The target is phosphopantetheine adenylyltransferase.

Target sequence: MTTRVIYPGTFDPITNGHLDLIERAAAMFDHVVVGIAASPSKKPLFDLPERVALTQAITKHLPNVEIVGFSGLLVDFAKESNANILVRGLRAVSDFEYEFQLANMNRRLMPELETVFLTPSEENSFISSTIVKEVALHKGDVSQFVDLRITGALNAKLHTK

Starting nanobody, numbered sequentially along the chain: QVQLVESGGGLVQPGGSLRLSCAASRSISGVTYMGWYRQAPGKERESVASHVTLYPINYADSVKGRFTISRDNAKNTVYLQMNSLKPEDTAVYYCTTYDPREEEFSWGQGTQVTVSS

Co-folded model of the target and the binder:
Amino acid sequence: MTTRVIYPGTFDPITNGHLDLIERAAAMFDHVVVGIAASPSKKPLFDLPERVALTQAITKHLPNVEIVGFSGLLVDFAKESNANILVRGLRAVSDFEYEFQLANMNRRLMPELETVFLTPSEENSFISSTIVKEVALHKGDVSQFVDLRITGALNAKLHTK
Amino acid sequence: QVQLVESGGGLVQPGGSLRLSCAASRSISGVTYMGWYRQAPGKERESVASHVTLYPINYADSVKGRFTISRDNAKNTVYLQMNSLKPEDTAVYYCTTYDPREEEFSWGQGTQVTVSS
Repeated sequence: MTTRVIYPGTFDPITNGHLDLIERAAAMFDHVVVGIAASPSKKPLFDLPERVALTQAITKHLPNVEIVGFSGLLVDFAKESNANILVRGLRAVSDFEYEFQLANMNRRLMPELETVFLTPSEENSFISSTIVKEVALHKGDVSQFVDLRITGALNAKLHTK
Repeated sequence: QVQLVESGGGLVQPGGSLRLSCAASRSISGVTYMGWYRQAPGKERESVASHVTLYPINYADSVKGRFTISRDNAKNTVYLQMNSLKPEDTAVYYCTTYDPREEEFSWGQGTQVTVSS
């Protein structure tokens, strides 16, 4: 039996917290599709092709991980990917209510779709792309939170002309 | 949204010390990021000190060993202790926090620090 799972998100940019969950999923499942959502309403710092390319570079050491950009409904993407399992991260109890409602909504739209929650390491639960982007915007050091290639991409996007 | 009010700035001679305070309007016990930034006239805002929970505190090289960030959750206050002040430290200092429940950064209005003879 071959299991395919989707780990969806914006990844703007990918952080060590995202990578932690991707690595955990890659160890547990046969194939992991990292679904990068276009997310235009979030006004991402990096466009979709940039987020895909950066995430591919960061995850190339994981042979069972595939990076795919998508727009539209997550359940439609899951059908197109032949995946019946969504992987989501849980950082805190406060996230659970939102994630539980989202999982119930997704099951209503696609009954065969199951949601699995993974927890990152404790320190990785405090990292987010939001913190990374804000700190980098103000020339703070983000090297503990992201890959060096992400640090370089942030500098190029935010601080060069 | 959390409101932050900085205080403790002022005029001080080179080599002097100041302690900046950042009072929050609500509990900061759930805050996962705290930071101090500064902006000198005609320059961009820059990081001075920052702390993500469970990570080492990060200081700008120009202040390392002289400045210390800390927090007192019981008083809902973030601090910046500034020792051995130099004229180059003259700036408006801003406090910031991130609470994941708010999903937004909070920023203070700033406090002026002037280091001059």

All structures and binding changes here are a model's predictions for each variant, not measurements.

## Trial 1: Val52 and Tyr55

The binder's CDR2 takes two swaps: valine 52 to proline and tyrosine 55 to threonine. Val52 rests against target Phe126 and Phe145, while Tyr55 contacts target Glu123, Ile127, Gln144 and Phe145 and hydrogen-bonds to Asn124. The pair is predicted to be very damaging. No reliable binding pose emerges, perhaps because proline distorts the loop. The starting design remains the current lead.

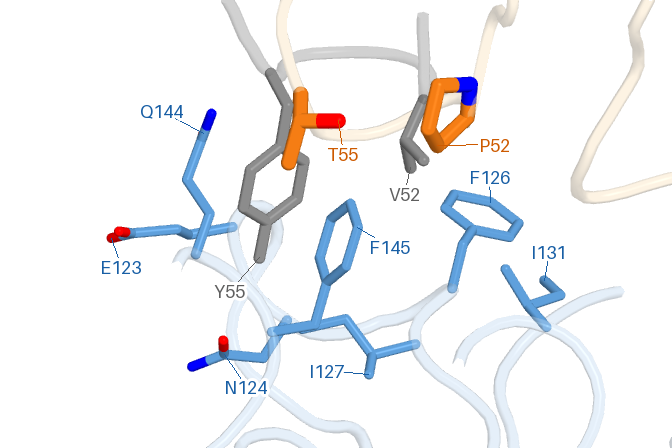
Valine 52 to proline and tyrosine 55 to threonine (old side chains gray, new orange), with target Glu123, Phe126 and Phe145 in blue. In every panel, a dashed line is a polar contact in that particular model; only those that persist from model to model count as bonds in the text.

## Trial 2: Thr53

Swapping threonine 53 to tryptophan alters a contact with target Phe126. The prediction is severely damaging. The model cannot place the binder with confidence, suggesting too little room for the bulky indole.

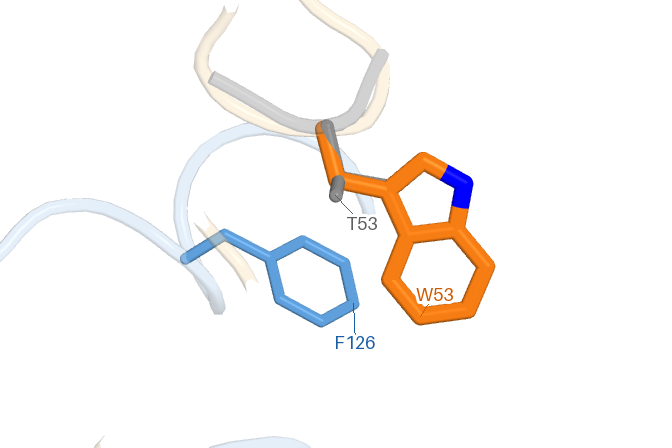
Threonine 53 to tryptophan beside target Phe126.

## Trial 3: Tyr55

Changing tyrosine 55 to alanine removes the ring lying against target Glu123, Ile127, Gln144 and Phe145. This is predicted to be tolerated, and the current lead stays. Ala55 only grazes the target, and binder Leu54 and Asn58 lose their links to target Glu123 and Asp141, respectively. The contacts do not explain why this costs so little.

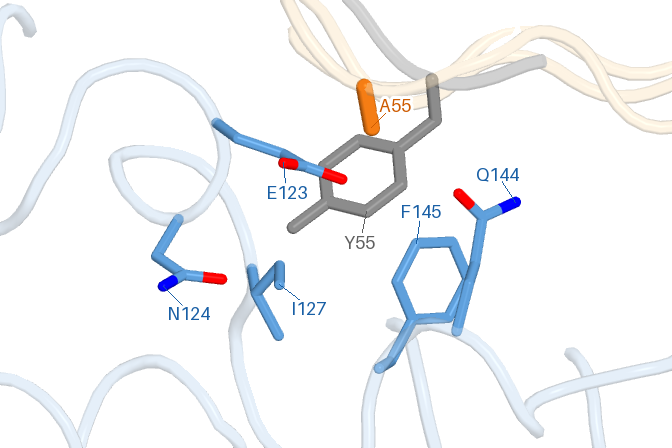
Tyrosine 55 to alanine near target Glu123, Gln144 and Phe145.

## Trial 4: Tyr55 and Phe105

Tyrosine 55 to proline accompanies phenylalanine 105 to methionine, which replaces a CDR3 ring touching target Thr130, Ile131 and Glu134. Together they are predicted to be highly damaging, leaving no dependable pose. Since alanine is tolerated at 55, losing the tyrosine seems a less likely cause than proline's rigidity or the methionine.

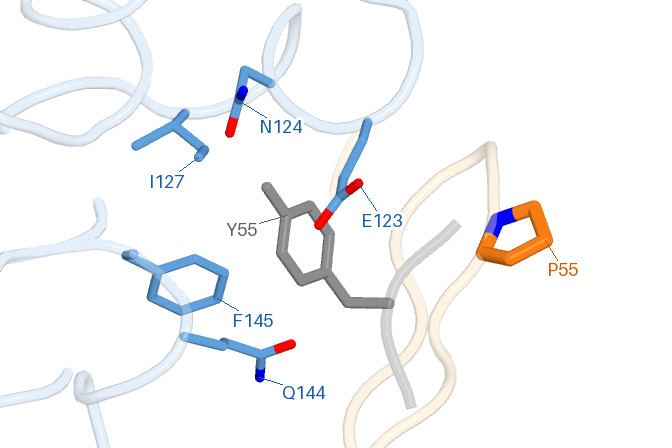
Tyrosine 55 to proline near target Glu123, Asn124 and Gln144.

## Trial 5: Pro56 and Phe105

This trial swaps proline 56 to glutamate and phenylalanine 105 to tryptophan. Pro56 just brushes target Gln144, while Phe105 meets target Thr130, Ile131 and Glu134. The modelled effect is very damaging, with the binder's position uncertain. A loosened CDR2 or crowding at 105 could be responsible.

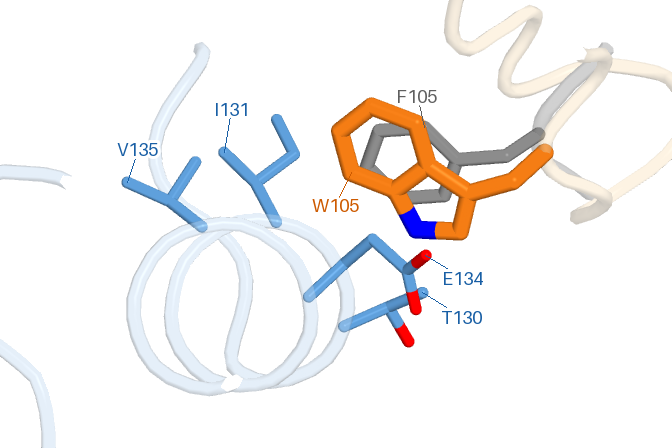
Phenylalanine 105 to tryptophan by target Thr130, Ile131 and Glu134.

## Trial 6: Val52 and Glu104

Valine 52 to leucine lengthens the side chain against target Phe126 and Phe145, while glutamate 104 to methionine changes one with no lasting target contact. The combination is predicted to be advantageous and becomes the current lead.

Leu52 keeps both phenylalanine contacts and reaches target Ile127, and binder Pro100 now meets target Val93. Met104 also lacks a steady partner. Fuller packing of the hydrophobic patch is a plausible reason, although neither swap is tested alone.

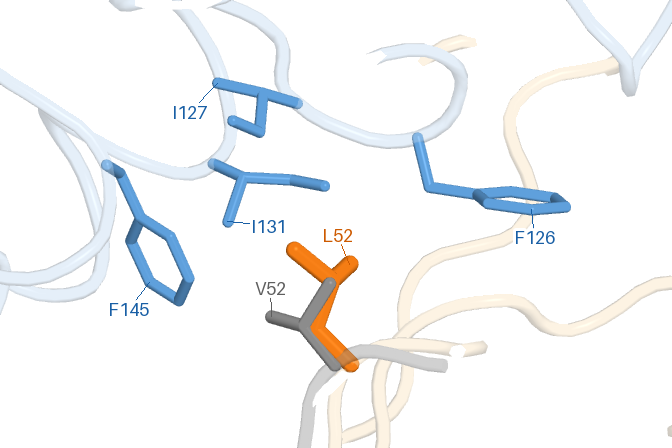
Valine 52 to leucine among target Phe126, Ile127 and Phe145.

## Trial 7: Tyr33 and Leu52

In CDR1, tyrosine 33 to arginine replaces a ring on target Ile131 and Val135, while leucine 52 to isoleucine reshapes CDR2's contact with target Phe126, Ile127 and Phe145. The result is predicted to be severely damaging, and no convincing complex forms. A charge against hydrophobic residues may be costly, as may branching nearer the backbone at 52.

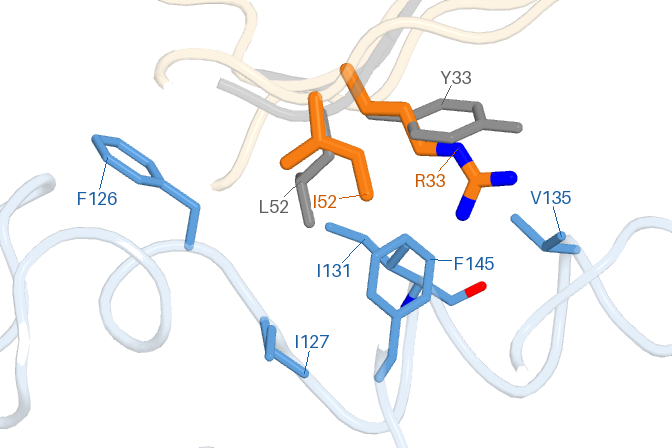
Tyrosine 33 to arginine and leucine 52 to isoleucine, overlaid on the earlier pose, near target Phe126, Ile131 and Val135.

## Trial 8: Leu52 and Pro100

Leucine 52 to valine shortens the residue reaching target Ile127, and proline 100 to aspartate replaces the one touching target Val93. These swaps are predicted to be very damaging, with no trustworthy pose. The starting design docks with valine, so suspicion falls on aspartate's charge or flexibility, though it is not isolated.

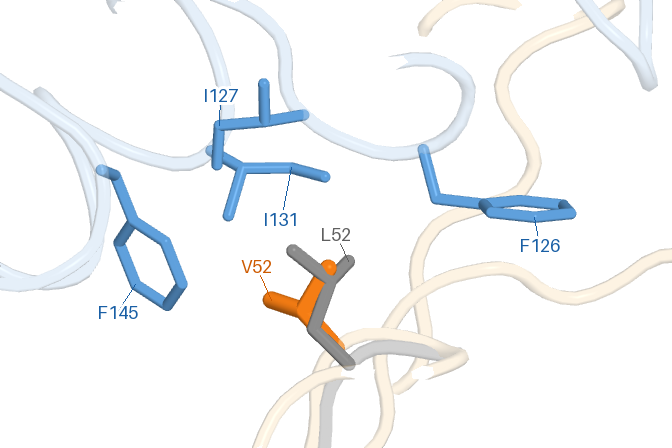
Leucine 52 to valine among target Phe126, Ile127 and Phe145.

## Trial 9: Tyr55 and Asn58

Tyrosine 55 to glycine deletes the side chain bonded to target Asn124, and asparagine 58 to aspartate changes one that now only skims target Asp141 and Gln144. The model rates the pair highly damaging and settles on no clear pose. Glycine may slacken the loop, and the new carboxylate may repel target Asp141.

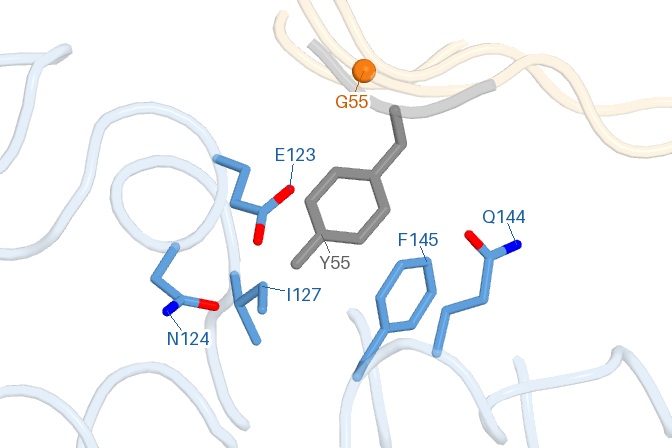
Tyrosine 55 to glycine, overlaid on the earlier pose, near target Asn124 and Gln144.

## Trial 10: Leu54

Leucine 54 to methionine changes a residue lying along target Glu122, Glu123 and Phe126. The swap is predicted to be tolerated, without displacing the current lead. Met54 touches the same residues, as suits a side chain of similar size and character.

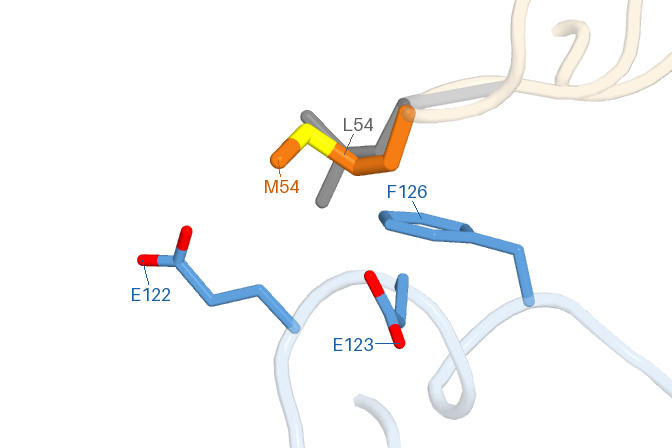
Leucine 54 to methionine beside target Glu122, Glu123 and Phe126.

## Trial 11: Leu54 and Phe105

Leucine 54 to methionine returns with phenylalanine 105 to leucine, which replaces the ring on target Thr130, Ile131 and Glu134. The predicted effect is advantageous, and both swaps join the current lead.

Met54 keeps leucine's partners. Leu105 gives up target Thr130 and Ile131 but stays against Glu134, now hydrogen-bonding to it through the binder's backbone. Framework Tyr37 gains target Gly140, while binder Arg45 leaves target His138, Pro100 leaves target Val93, and Trp107 loses its hydrogen bond to target Glu134. Because methionine alone is neutral, Leu105 probably drives the gain, perhaps by letting the backbone approach more closely.

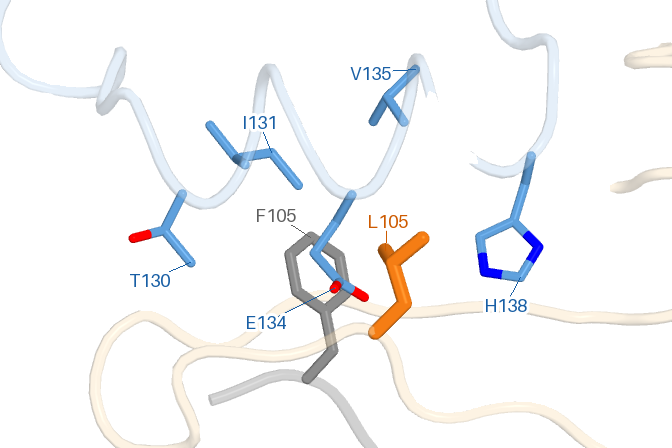
Phenylalanine 105 to leucine by target Thr130, Ile131 and Glu134.

## Trial 12: Thr32 and Pro56

Next come threonine 32 to leucine and proline 56 to serine. Thr32 leans on target Phe126, and Pro56 lightly touches target Gln144. A very damaging change is predicted, with the docking unresolved. Leucine may crowd the phenylalanine, or serine may relax a turn that proline holds.

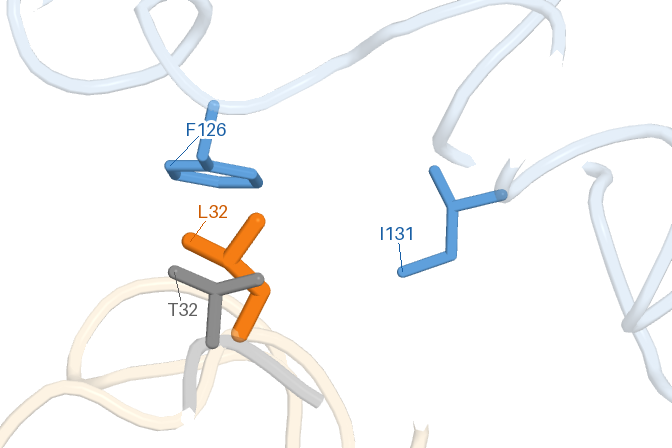
Threonine 32 to leucine near target Phe126 and Ile131.

## Trial 13: Tyr55

Tyrosine 55 to lysine replaces the residue contacting target Glu123, Ile127, Gln144 and Phe145 and hydrogen-bonding to Asn124. This single swap is predicted to be strongly advantageous and enters the current lead.

Lys55 lets go of target Phe145, keeps the other contacts and adds a hydrogen bond to the backbone of target Gln144. Binder Leu52 also renews its contact with target Ile127. Lysine's long stem probably preserves packing while its amine reaches polar partners. Its charge may also suit nearby target Glu123, although no salt bridge is modelled.

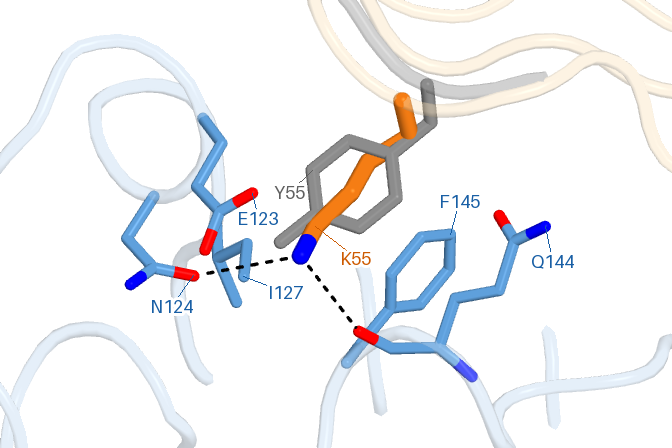
Tyrosine 55 to lysine near target Glu123, Asn124 and Gln144.

## Trial 14: Met54 and Glu103

Methionine 54 to phenylalanine changes the contact with target Glu122, Glu123 and Phe126, and glutamate 103 to tyrosine alters a residue that scarcely reaches target Thr130 and Glu134. The pair is predicted to be damaging and is dropped. Both rings keep their predecessors' contacts, which leaves the decline unexplained.

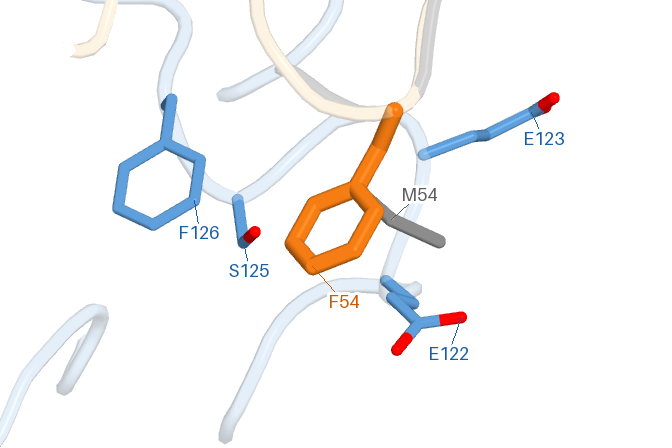
Methionine 54 to phenylalanine beside target Glu122, Glu123 and Phe126.

## Trial 15: Lys55

Lysine 55 to glycine removes the side chain bonded to target Asn124 and Gln144. The computed outcome is severely damaging. Gly55 merely brushes target Glu123. Binder Pro56 settles against target Glu123 and Gln144 but loses its backbone hydrogen bond to the latter, while Met54 parts from target Glu123 and Tyr37 from target His138. Lysine thus appears to help position its neighbours.

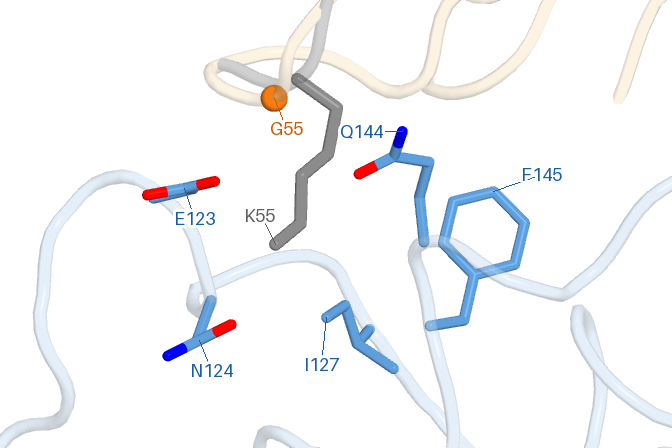
Lysine 55 to glycine near target Glu123, Asn124 and Gln144.

## Trial 16: Tyr98

Tyrosine 98 to phenylalanine takes the hydroxyl off a CDR3 ring touching target Thr130 and Ile131. It is predicted to be tolerated but is not kept. Both contacts persist, and binder Pro100 regains target Val93. The hydroxyl seems dispensable.

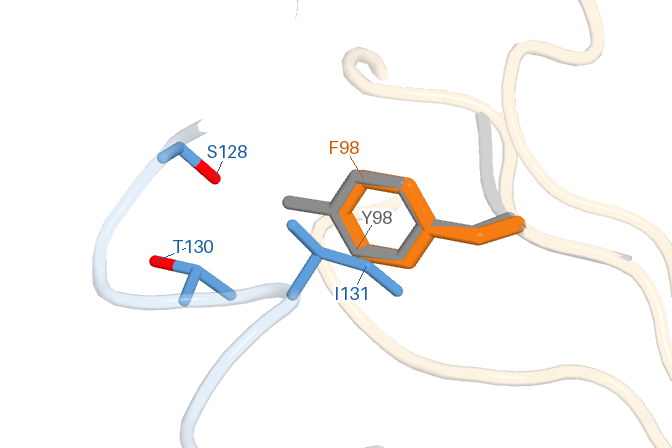
Tyrosine 98 to phenylalanine by target Thr130 and Ile131.

## Trial 17: Thr32

Threonine 32 to valine trades a hydroxyl for a methyl beside target Phe126. The prediction is essentially neutral, so the current lead stands. Val32 holds that contact, and binder Pro100 picks up target Val93. Shape may matter more here than polarity.

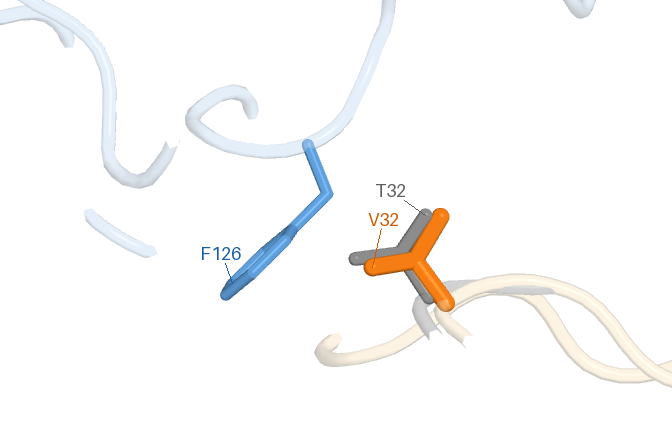
Threonine 32 to valine beside target Phe126.

## Trial 18: Pro56 and Leu105

Proline 56 to glutamate and leucine 105 to glutamate change residues whose backbones hydrogen-bond to target Gln144 and Glu134, respectively. This is predicted to be highly damaging, and no credible pose remains. Glu105 may repel target Glu134, and losing proline may unsettle CDR2.

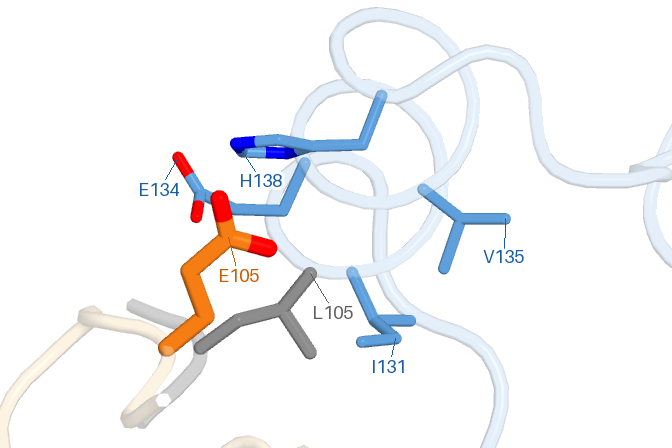
Leucine 105 to glutamate, overlaid on the earlier pose, near target Glu134 and His138.

## The resulting design

The best design comes from trial 13 and is predicted to bind far better than the start, with a confidently modelled interface. It carries valine 52 to leucine, leucine 54 to methionine, tyrosine 55 to lysine, glutamate 104 to methionine and phenylalanine 105 to leucine.

Final sequence: QVQLVESGGGLVQPGGSLRLSCAASRSISGVTYMGWYRQAPGKERESVASHLTMKPINYADSVKGRFTISRDNAKNTVYLQMNSLKPEDTAVYYCTTYDPREEMLSWGQGTQVTVSS

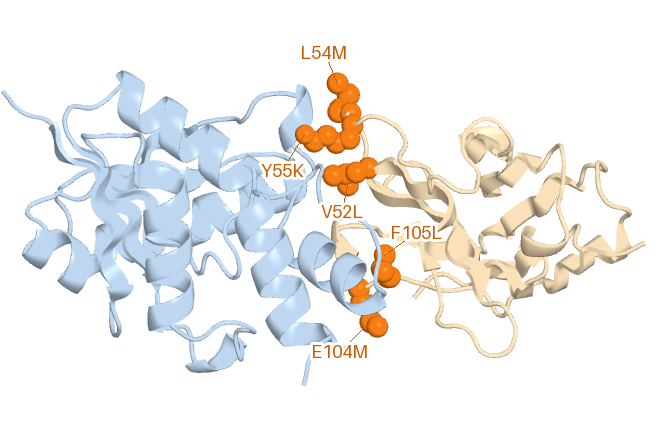
The final complex, with the target pale blue, the binder pale orange and the changed side chains as orange spheres.

The predictions favor a CDR2 that combines hydrophobic packing with polar anchoring. Leucine at 52 covers target Phe126, Ile127 and Phe145, with a nonpolar chain such as methionine at 54. Lysine at 55, the clearest single gain, bonds to target Asn124 and Gln144. Compact residues suit positions 32 and 53 beside target Phe126.

Along the target helix from Thr130 to His138, the favored design has aromatic rings at 33 and 98 and leucine at 105. Its framework contributes too, with Tyr37 and Trp107 against target His138 and Glu44 salt-bridged to target Lys139.

The predictions argue directly against tryptophan at 53 and glycine at 55. From paired swaps only, they also caution against adding proline at 52 or 55, replacing Pro56, and placing arginine at 33 or acidic residues at 58, 100 or 105.